Design review: a minibinder for an eL8/eL30/eS12/Gadd45-family domain

The site on this target poses a mixed chemical problem. A greasy leucine and phenylalanine sit side by side in a loop, with lysines close by and a stretch of polar loop backbone beyond them. A binder has to cover the grease, answer the positive charge and satisfy the exposed backbone, all on one small face. The target is the ribosomal protein eL8/eL30/eS12/Gadd45 domain-containing protein, and the sequence used may be one domain of it.

Target sequence: MAPKKNKRTADSINSRLALVMKSGKVTLGYKSTLKSLRTGKAKLVIIAGNTPPLRKSELEYYAMLSKTSVHHFSGNNIELGTACGKLFRCSTMAIIDAGDSDILTTSTE

Starting binder, 86 residues: SDDEEYFEFIKSLEGEDSAFYKQVVDFFKENPELLKELKELSRDKVKEVLKLLREEVLKQDEGDNEEENEEKVVKAARKIIKALKQ

Predicted starting complex, target first:
């Protein structure tokens, strides 16, 4: 059965993130993301493609312990920051509440 | 309001990078003191401020949290605007 969603809208992580920023709740930054994992608030962790390997492995480990999904963003930390509507770089973020976005219902890796 | 017309001017500067100019509008909405200072500049100088701001934020190292990162952007914007007022 083929997906019914438009490929371009279904593949646009940036559009989903923009909607989360408007209607949901996130935390931006490495330390705050770790805290959200430790407190069980993170629903999804997003890691930019240029994140240092040690930091990426640590995030994956904590996400595995908290049973939180991880999405590996195809762009770098500039592109992820832009997707979140910020002027600053962001290598790591957690979605606390997806709001109106379907970002949590899309398959994760 | 007068700010809404000014933000439309800023958005009209977009070309290839509409996301950046939307982010700039949101940033100045959250920092009205900086918006006041920006409005004192000529339209050509505003364009230069935004060009320099983009270059500076792209160079900044990522901080550990959103508050630190936002503070760095505020400091960069204030510095650039002050330099172009002279």
């Amino acid at each position: 059965m083929a997906p019914k969603k438009n490929k371009r809208t279904a593949d646009s992580i940036n559009s989903r993130l923009a909607l989360v920023m408007k209607s949901g709740k996130v935390t931006l930054g490495y330390k705050s993301t770790l805290k959200s994992l430790r407190t069980g608030k993170a629903k999804l962790v997003i890691i930019a493609g240029n994140t240092p390997p040690l930091r990426k492995s640590e995030l994956e480990y904590y996400a595995m312990l908290s049973k939180t999904s991880v999405h590996h963003f195809s762009g770098n930390n500039i592109e992820l920051g832009t997707a979140c509507g910020k002027l600053f770089r962001c290598s790591t973020m957690a979605i606390i509440d997806a709001g109106d976005s379907d970002i949590l219902t899309t398959s994760t890796e | 309001s007068d700010d809404e017309e000014y933000f439309e001017f800023i958005k009209s500067l977009e070309g290839e990078d509409s996301a950046f100019y939307k982010q700039v509008v949101d940033f100045f909405k959250e920092n009205p003191e900086l918006l006041k200072e920006l409005k004192e500049l000529s339209r050509d100088k505003v364009k230069e401020v935004l060009k320099l701001l983009r270059e500076e934020v792209l160079k900044q190292d990522e901080g550990d949290n959103e508050e630190e990162n936002e503070e760095k952007v505020v400091k960069a914007a204030r510095k650039i605007i002050k330099a172009l007022k002279q």

Everything here, structures and outcomes alike, is computed; no assay has tested any of these designs, and whether any of them binds is unknown.

On the target, L87 and F88 form the greasy patch, K31 and K86 bring positive charge, and R89, C90 and S91 continue the loop, with I78 and N77 on a neighboring helix. The starting binder meets them with three regions. Helix 2 sets F20, Q23 and F27 against L87. The end of helix 4 and the loop after it bring L58, Q60, E62 and D64 to I78, R89, S91 and K31. Helix 5 lays E66, N69, E70 and V73 along F88 and its surroundings. This design is the first template. Each variant below is built on the template of the moment and compared with it.

Variant 1. The swap is L58D, at the end of helix 4. In the template, L58 packs on the target's I78, and its backbone hydrogen-bonds to R89. Once L58D is made, the binder is predicted to grip the target about as tightly as the template does, so the template stands. D58 gives up the packing on I78 but keeps the backbone hydrogen bond, which likely survives because it does not depend on the side chain.

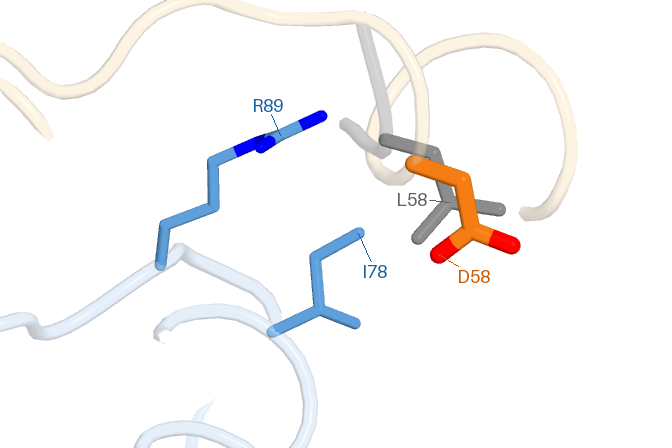
L58D, with the old leucine in gray, the new aspartate in orange and the target's I78 and R89 in blue. Throughout, dashed lines are the polar contacts of just the one model drawn; the text counts only contacts that most of the models share.

Variant 2. Four swaps come together: F27L, V57I, D64G and N69A. F27 packs on the target's L87 and V57 grazes it; D64 packs on K31 and forms a salt bridge with it; N69 packs on F88. Relative to the template, the set is predicted to weaken the association with the target greatly, and it is dropped. The modelled pose is too uncertain to read new contacts from. Losing the charge at D64 may contribute, but the set cannot say which swap matters.

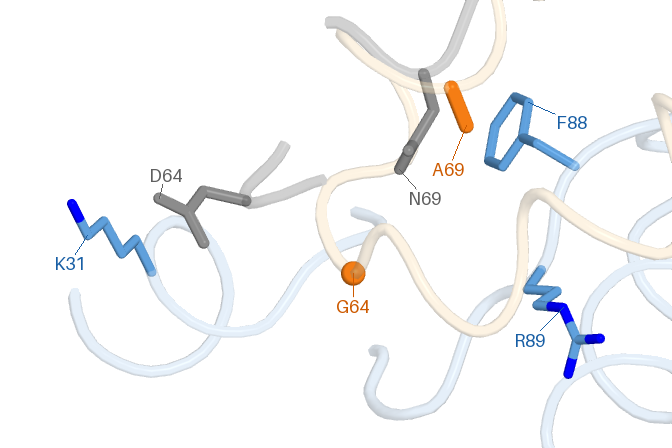
D64G and N69A, laid onto the earlier design's pose, near the target's K31, F88 and R89.

Variant 3. The swap is K29R, on helix 2, where K29 has no lasting contact with the target. In the K29R variant, the predicted bond with the target is as strong as in the template, which is retained. R29 finds no lasting contact either, though the backbone hydrogen bond from the binder's Q60 to the target's R89 drops out of the model. The swap keeps the positive charge, which probably explains why so little changes.

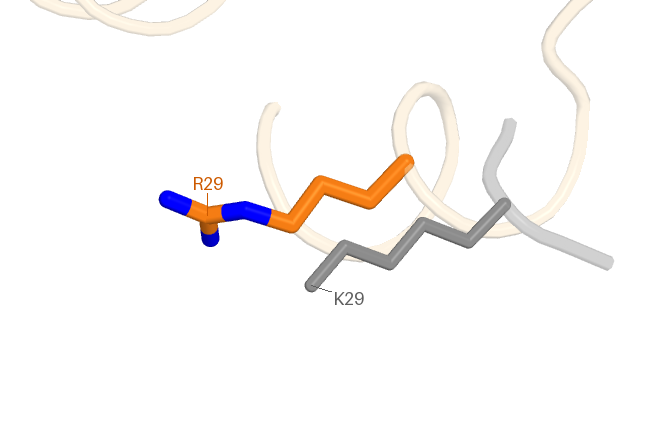
K29R, at a position with no target residue close enough to be drawn.

Variant 4. The swap is E62V, in the loop between helices 4 and 5. E62 is busy: its side chain hydrogen-bonds to the target's N77 and S91, including the backbone of S91, and it packs on R89, C90 and S91. Our calculations indicate that E62V strongly disfavors complex formation with the target, and the template is unchanged. No trustworthy pose emerges for V62. A likely reason is that valine's side chain cannot form hydrogen bonds, leaving those polar partners unanswered.

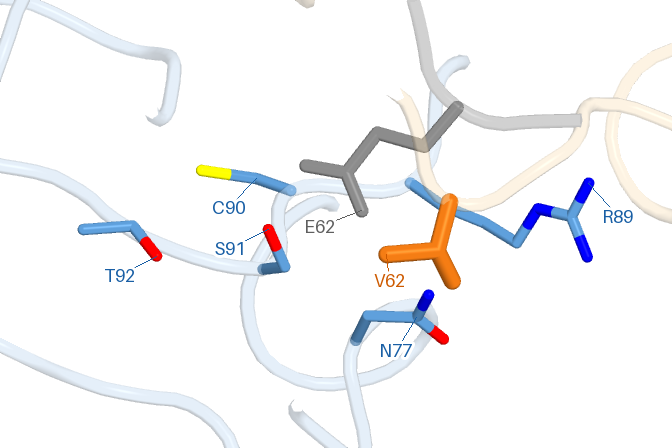
E62V, near the target's N77, R89, C90, S91 and T92.

Variant 5. The swaps are F27L, L53M, V57P and E62L. F27 packs on the target's L87, V57 only grazes it, L53 has no lasting contact, and E62 holds the hydrogen bonds and packing just described. What this set does, basically, is reduce predicted binding by a wide margin, so it is not carried forward. The new side chains cannot be placed with confidence. The loss of E62's polar side chain fits the result of E62V alone, but the other three swaps may share the blame.

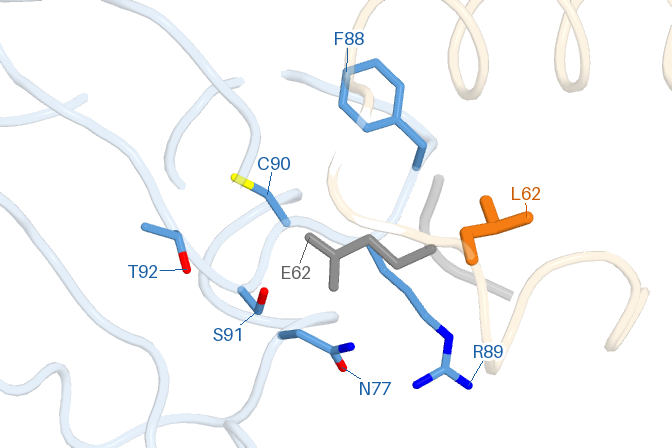
E62L, laid onto the earlier design's pose, near the target's N77, F88, R89, C90, S91 and T92.

Variant 6. The swaps are Q23L, F27K, E66L and V73T. Q23 hydrogen-bonds to the backbone of the target's T82 and packs on T82, G85 and L87; F27 packs on L87. E66 pairs backbone to backbone with L28, packs on L28 and F88, and forms a salt bridge with K86, while V73 packs on L87 and F88. The Q23L, F27K, E66L, V73T variant — drop; it is predicted to bind the target worse. The model gives no dependable contacts for the new residues. Putting a charged lysine against greasy L87 is a plausible cost, though the swaps are not separated.

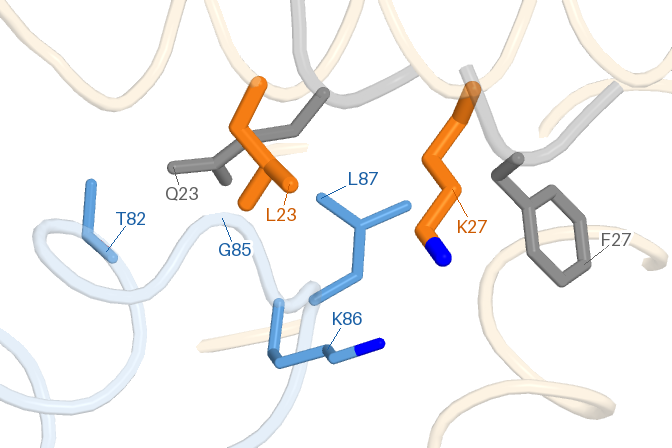
Q23L and F27K, near the target's T82, G85, K86 and L87.

Variant 7. The swap is K22D, on helix 2, where the binder's K22 makes no lasting contact with the target. Once K22D is made, the binder is expected to hold the target about as tightly as the template does, and the template stays. D22 makes no lasting contact either. Reversing the charge seems to matter little here, probably because the side chain has no steady partner.

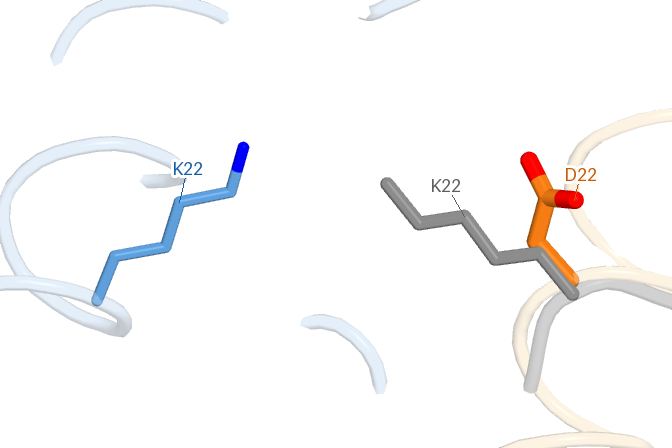
K22D on the binder, with the target's own K22 nearby.

Variant 8. The swaps are Q23M, L58M, N69H and E70R. Q23 has its hydrogen bond to the T82 backbone and its packing on T82, G85 and L87; L58 packs on I78 and hydrogen-bonds to R89 through its backbone; N69 packs on F88; E70 packs on F88 and forms a salt bridge with K86. Relative to the template, this set is predicted to weaken the association with the target severely, and it is set aside. The pose is unreliable. Methionine cannot replace the hydrogen bond of Q23's amide, which may be part of the cost, but the contacts cannot apportion it.

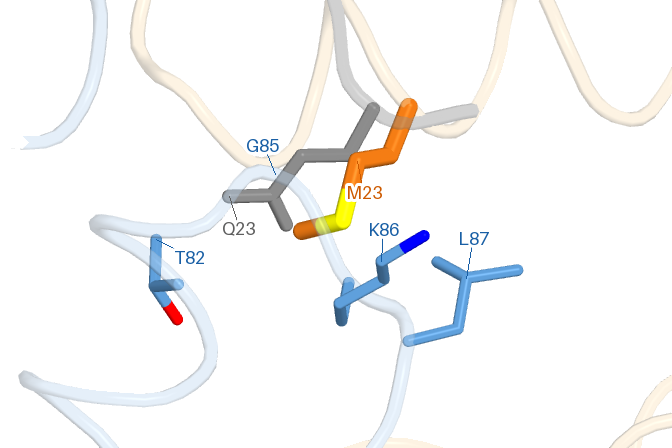
Q23M, near the target's T82, G85, K86 and L87.

Variant 9. The swap is E70M, on helix 5, which takes away E70's salt bridge with the target's K86 and its packing on F88. In the E70M variant, the predicted bond with the target is as strong as in the template, which remains in place. M70 only grazes F88. The binder's E66 also pairs with K86, so the charge of E70 may be partly redundant.

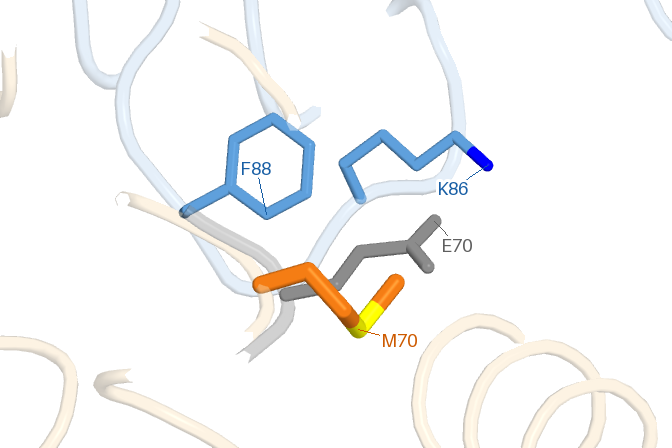
E70M, near the target's K86 and F88.

Variant 10. The swap is V73F, on helix 5, where V73 packs on both L87 and F88 of the target. Our calculations indicate that V73F strongly disfavors complex formation with the target, and the template holds. No confident placement of F73 results. Phenylalanine is as greasy as valine but much larger, so the likely trouble is bulk.

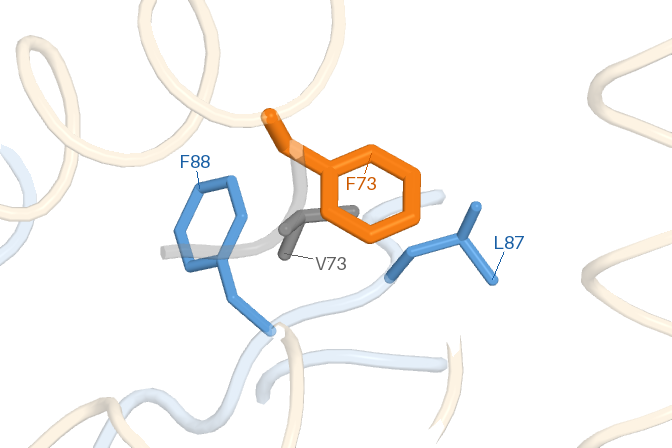
V73F, near the target's L87 and F88.

Variant 11. The swap is E70R, which replaces the same K86 salt bridge and F88 packing with a positive side chain. What E70R does, basically, is leave predicted binding as it was, and the template is kept. R70 just brushes F88, while the binder's Q23 picks up a hydrogen bond to T82. With E66 still available to K86, even a reversed charge at position 70 appears tolerable.

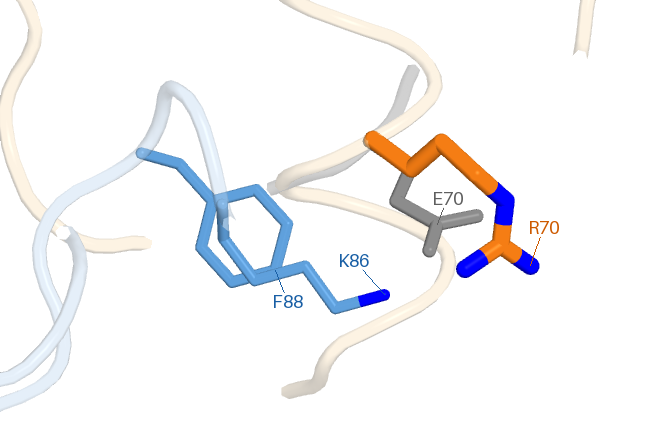
E70R, near the target's K86 and F88.

Variant 12. The swaps are F20S, F27W, D64N and E66M. F20 and F27 pack on the target's L87; D64 packs on K31 and forms a salt bridge with it; E66 has its backbone pairing with L28, its packing on L28 and F88, and its salt bridge with K86. The F20S, F27W, D64N, E66M variant — drop; it is predicted to bind the target far worse. None of the new contacts can be trusted. The set removes two negative charges facing lysines, a plausible loss, but it also alters both phenylalanines.

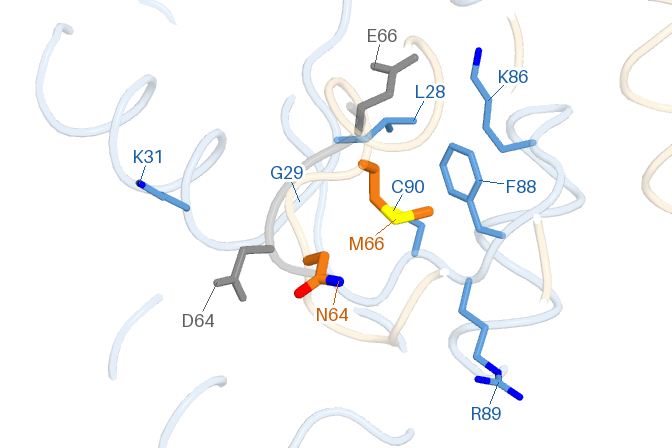
E66M and D64N, near the target's L28, G29, K31, K86, F88, R89 and C90.

Variant 13. The swaps are K22E, V57I, L58V and E66L. K22 has no lasting contact; V57 grazes L87; L58 packs on I78 and hydrogen-bonds to R89 through its backbone; E66 has the L28, F88 and K86 contacts described above. Once these swaps are made, the binder is predicted to grip the target about as tightly as the template does, so nothing is carried forward. I57 now packs on L87, V58 barely reaches I78 and R89, and E22 stays idle. L66 keeps the backbone pairing with L28 and the packing on F88 but loses the salt bridge. Greasy gains and polar losses may offset each other.

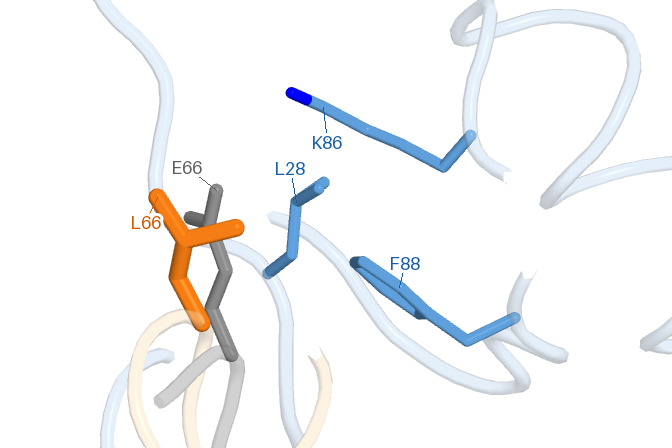
E66L, near the target's L28, K86 and F88.

Variant 14. The swap is Q23N, on helix 2, where Q23 hydrogen-bonds to the backbone of T82 and packs on T82, G85 and L87. Relative to the template, Q23N is predicted to strengthen the association with the target greatly, and this design becomes the new template. N23 hydrogen-bonds to the backbone of both T82 and K86 and packs on G85 and L87. The binder's V24 now packs on L87 too, while the D64 salt bridge with K31 is lost. Asparagine keeps the amide on a shorter side chain, which seems to suit this spot.

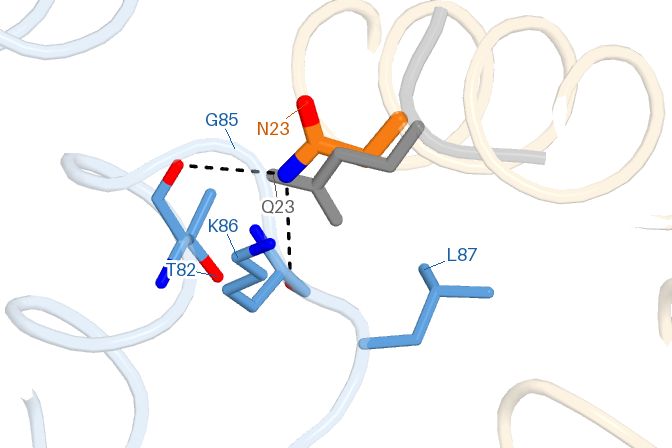
Q23N, near the target's T82, G85, K86 and L87.

Variant 15. The swap is L84A, late in helix 5, where L84 has no lasting contact with the target. In the L84A variant, the predicted bond with the target is as strong as in the template, which stays. A84 touches nothing on the target either, although the binder's V57 loses its packing on L87. The contacts do not explain why that loss goes unpunished.

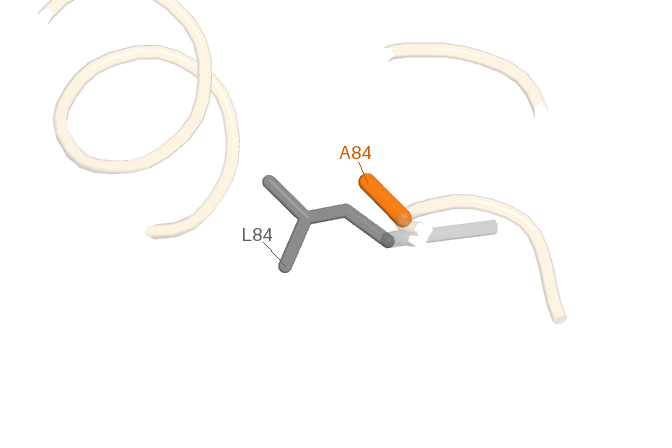
L84A, at a position with no target residue close enough to be drawn.

Variant 16. The swaps are D26L, V57T, V74I and K85A. V57 packs on the target's L87 in the current template; D26, V74 and K85 have no lasting contact. Our calculations indicate that this set favors complex formation with the target, and it becomes the template. T57 still packs on L87, L26 skims G85, and I74 and A85 remain off the interface, while N23 no longer packs on L87. These contacts hardly account for the gain, and no single swap can be credited.

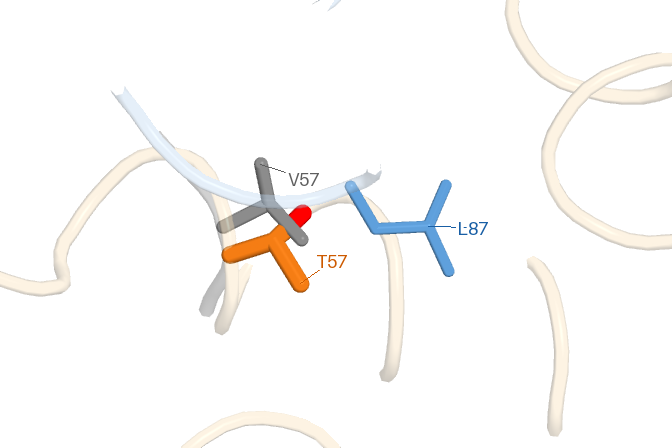
V57T, near the target's L87.

Variant 17. L58D is tried on the new template, where L58 again packs on I78 and hydrogen-bonds to R89 through its backbone. What L58D does here, basically, is reduce predicted binding, so the template is not replaced. D58 keeps the backbone hydrogen bond and loses I78, while the binder's E66 gains packing on F88. A charged side chain is a poor match for greasy I78, yet the same loss cost nothing on the starting design, and the contacts do not show why.

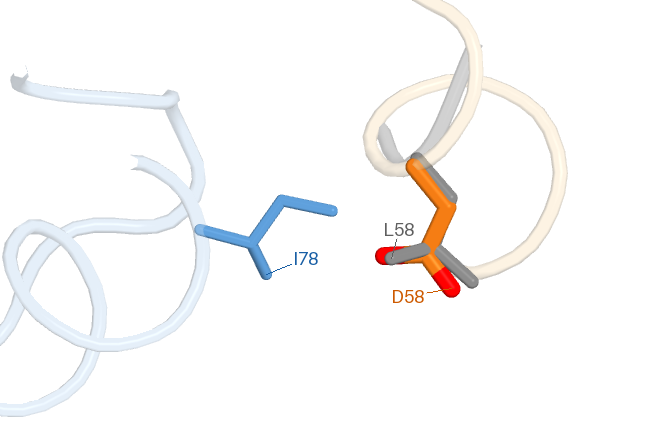
L58D on the later template, near the target's I78.

The best design overall is therefore the one from variant 16, carrying Q23N, D26L, V57T, V74I and K85A. It is predicted to bind far better than the starting design.

Best design: SDDEEYFEFIKSLEGEDSAFYKNVVLFFKENPELLKELKELSRDKVKEVLKLLREETLKQDEGDNEEENEEKVIKAARKIIKALAQ

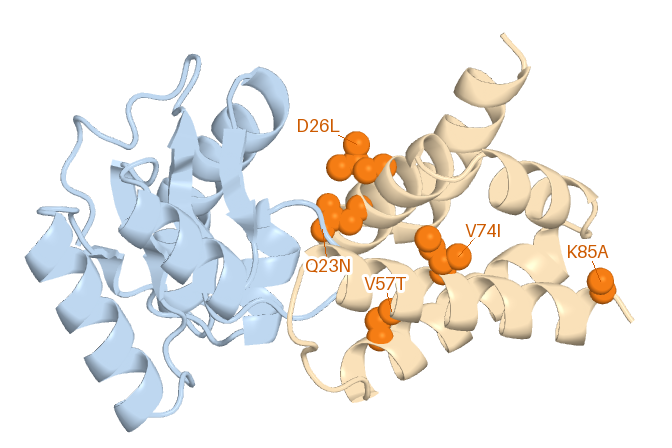
The whole final complex, with the target in pale blue, the binder in pale orange and the side chains that differ from the start as orange spheres.

What this target wants, as far as the predictions go, is a greasy cover over L87 and F88 with well-placed polar groups around it. On helix 2, they favor a short amide at position 23, reaching the backbone of T82 and K86. F20 and F27 supply aromatic packing on L87; replacements there appear only in losing sets, so keeping both is prudent rather than proven. In the loop, E62 is the clearest polar anchor: valine alone is very costly, and leucine appears in a set that also fails. D64 can pair with K31, but the large gain from Q23N comes without that salt bridge, so it looks helpful at most.

On helix 5, the predictions favor a compact greasy residue at position 73 and warn against phenylalanine. E66 offers K86 a negative partner, though leucine there is tolerated in one set and present in a losing one. Position 70 is forgiving, accepting methionine or arginine. N69 packs on F88, and its replacements have been seen only in failing company. At position 58, leucine is the safer choice, since aspartate is neutral on one template and harmful on another. Positions 22, 29 and 84, away from steady contact, leave room for change. Above all, the predictions advise against trading E62 for grease or crowding the L87 and F88 patch with extra bulk at position 73.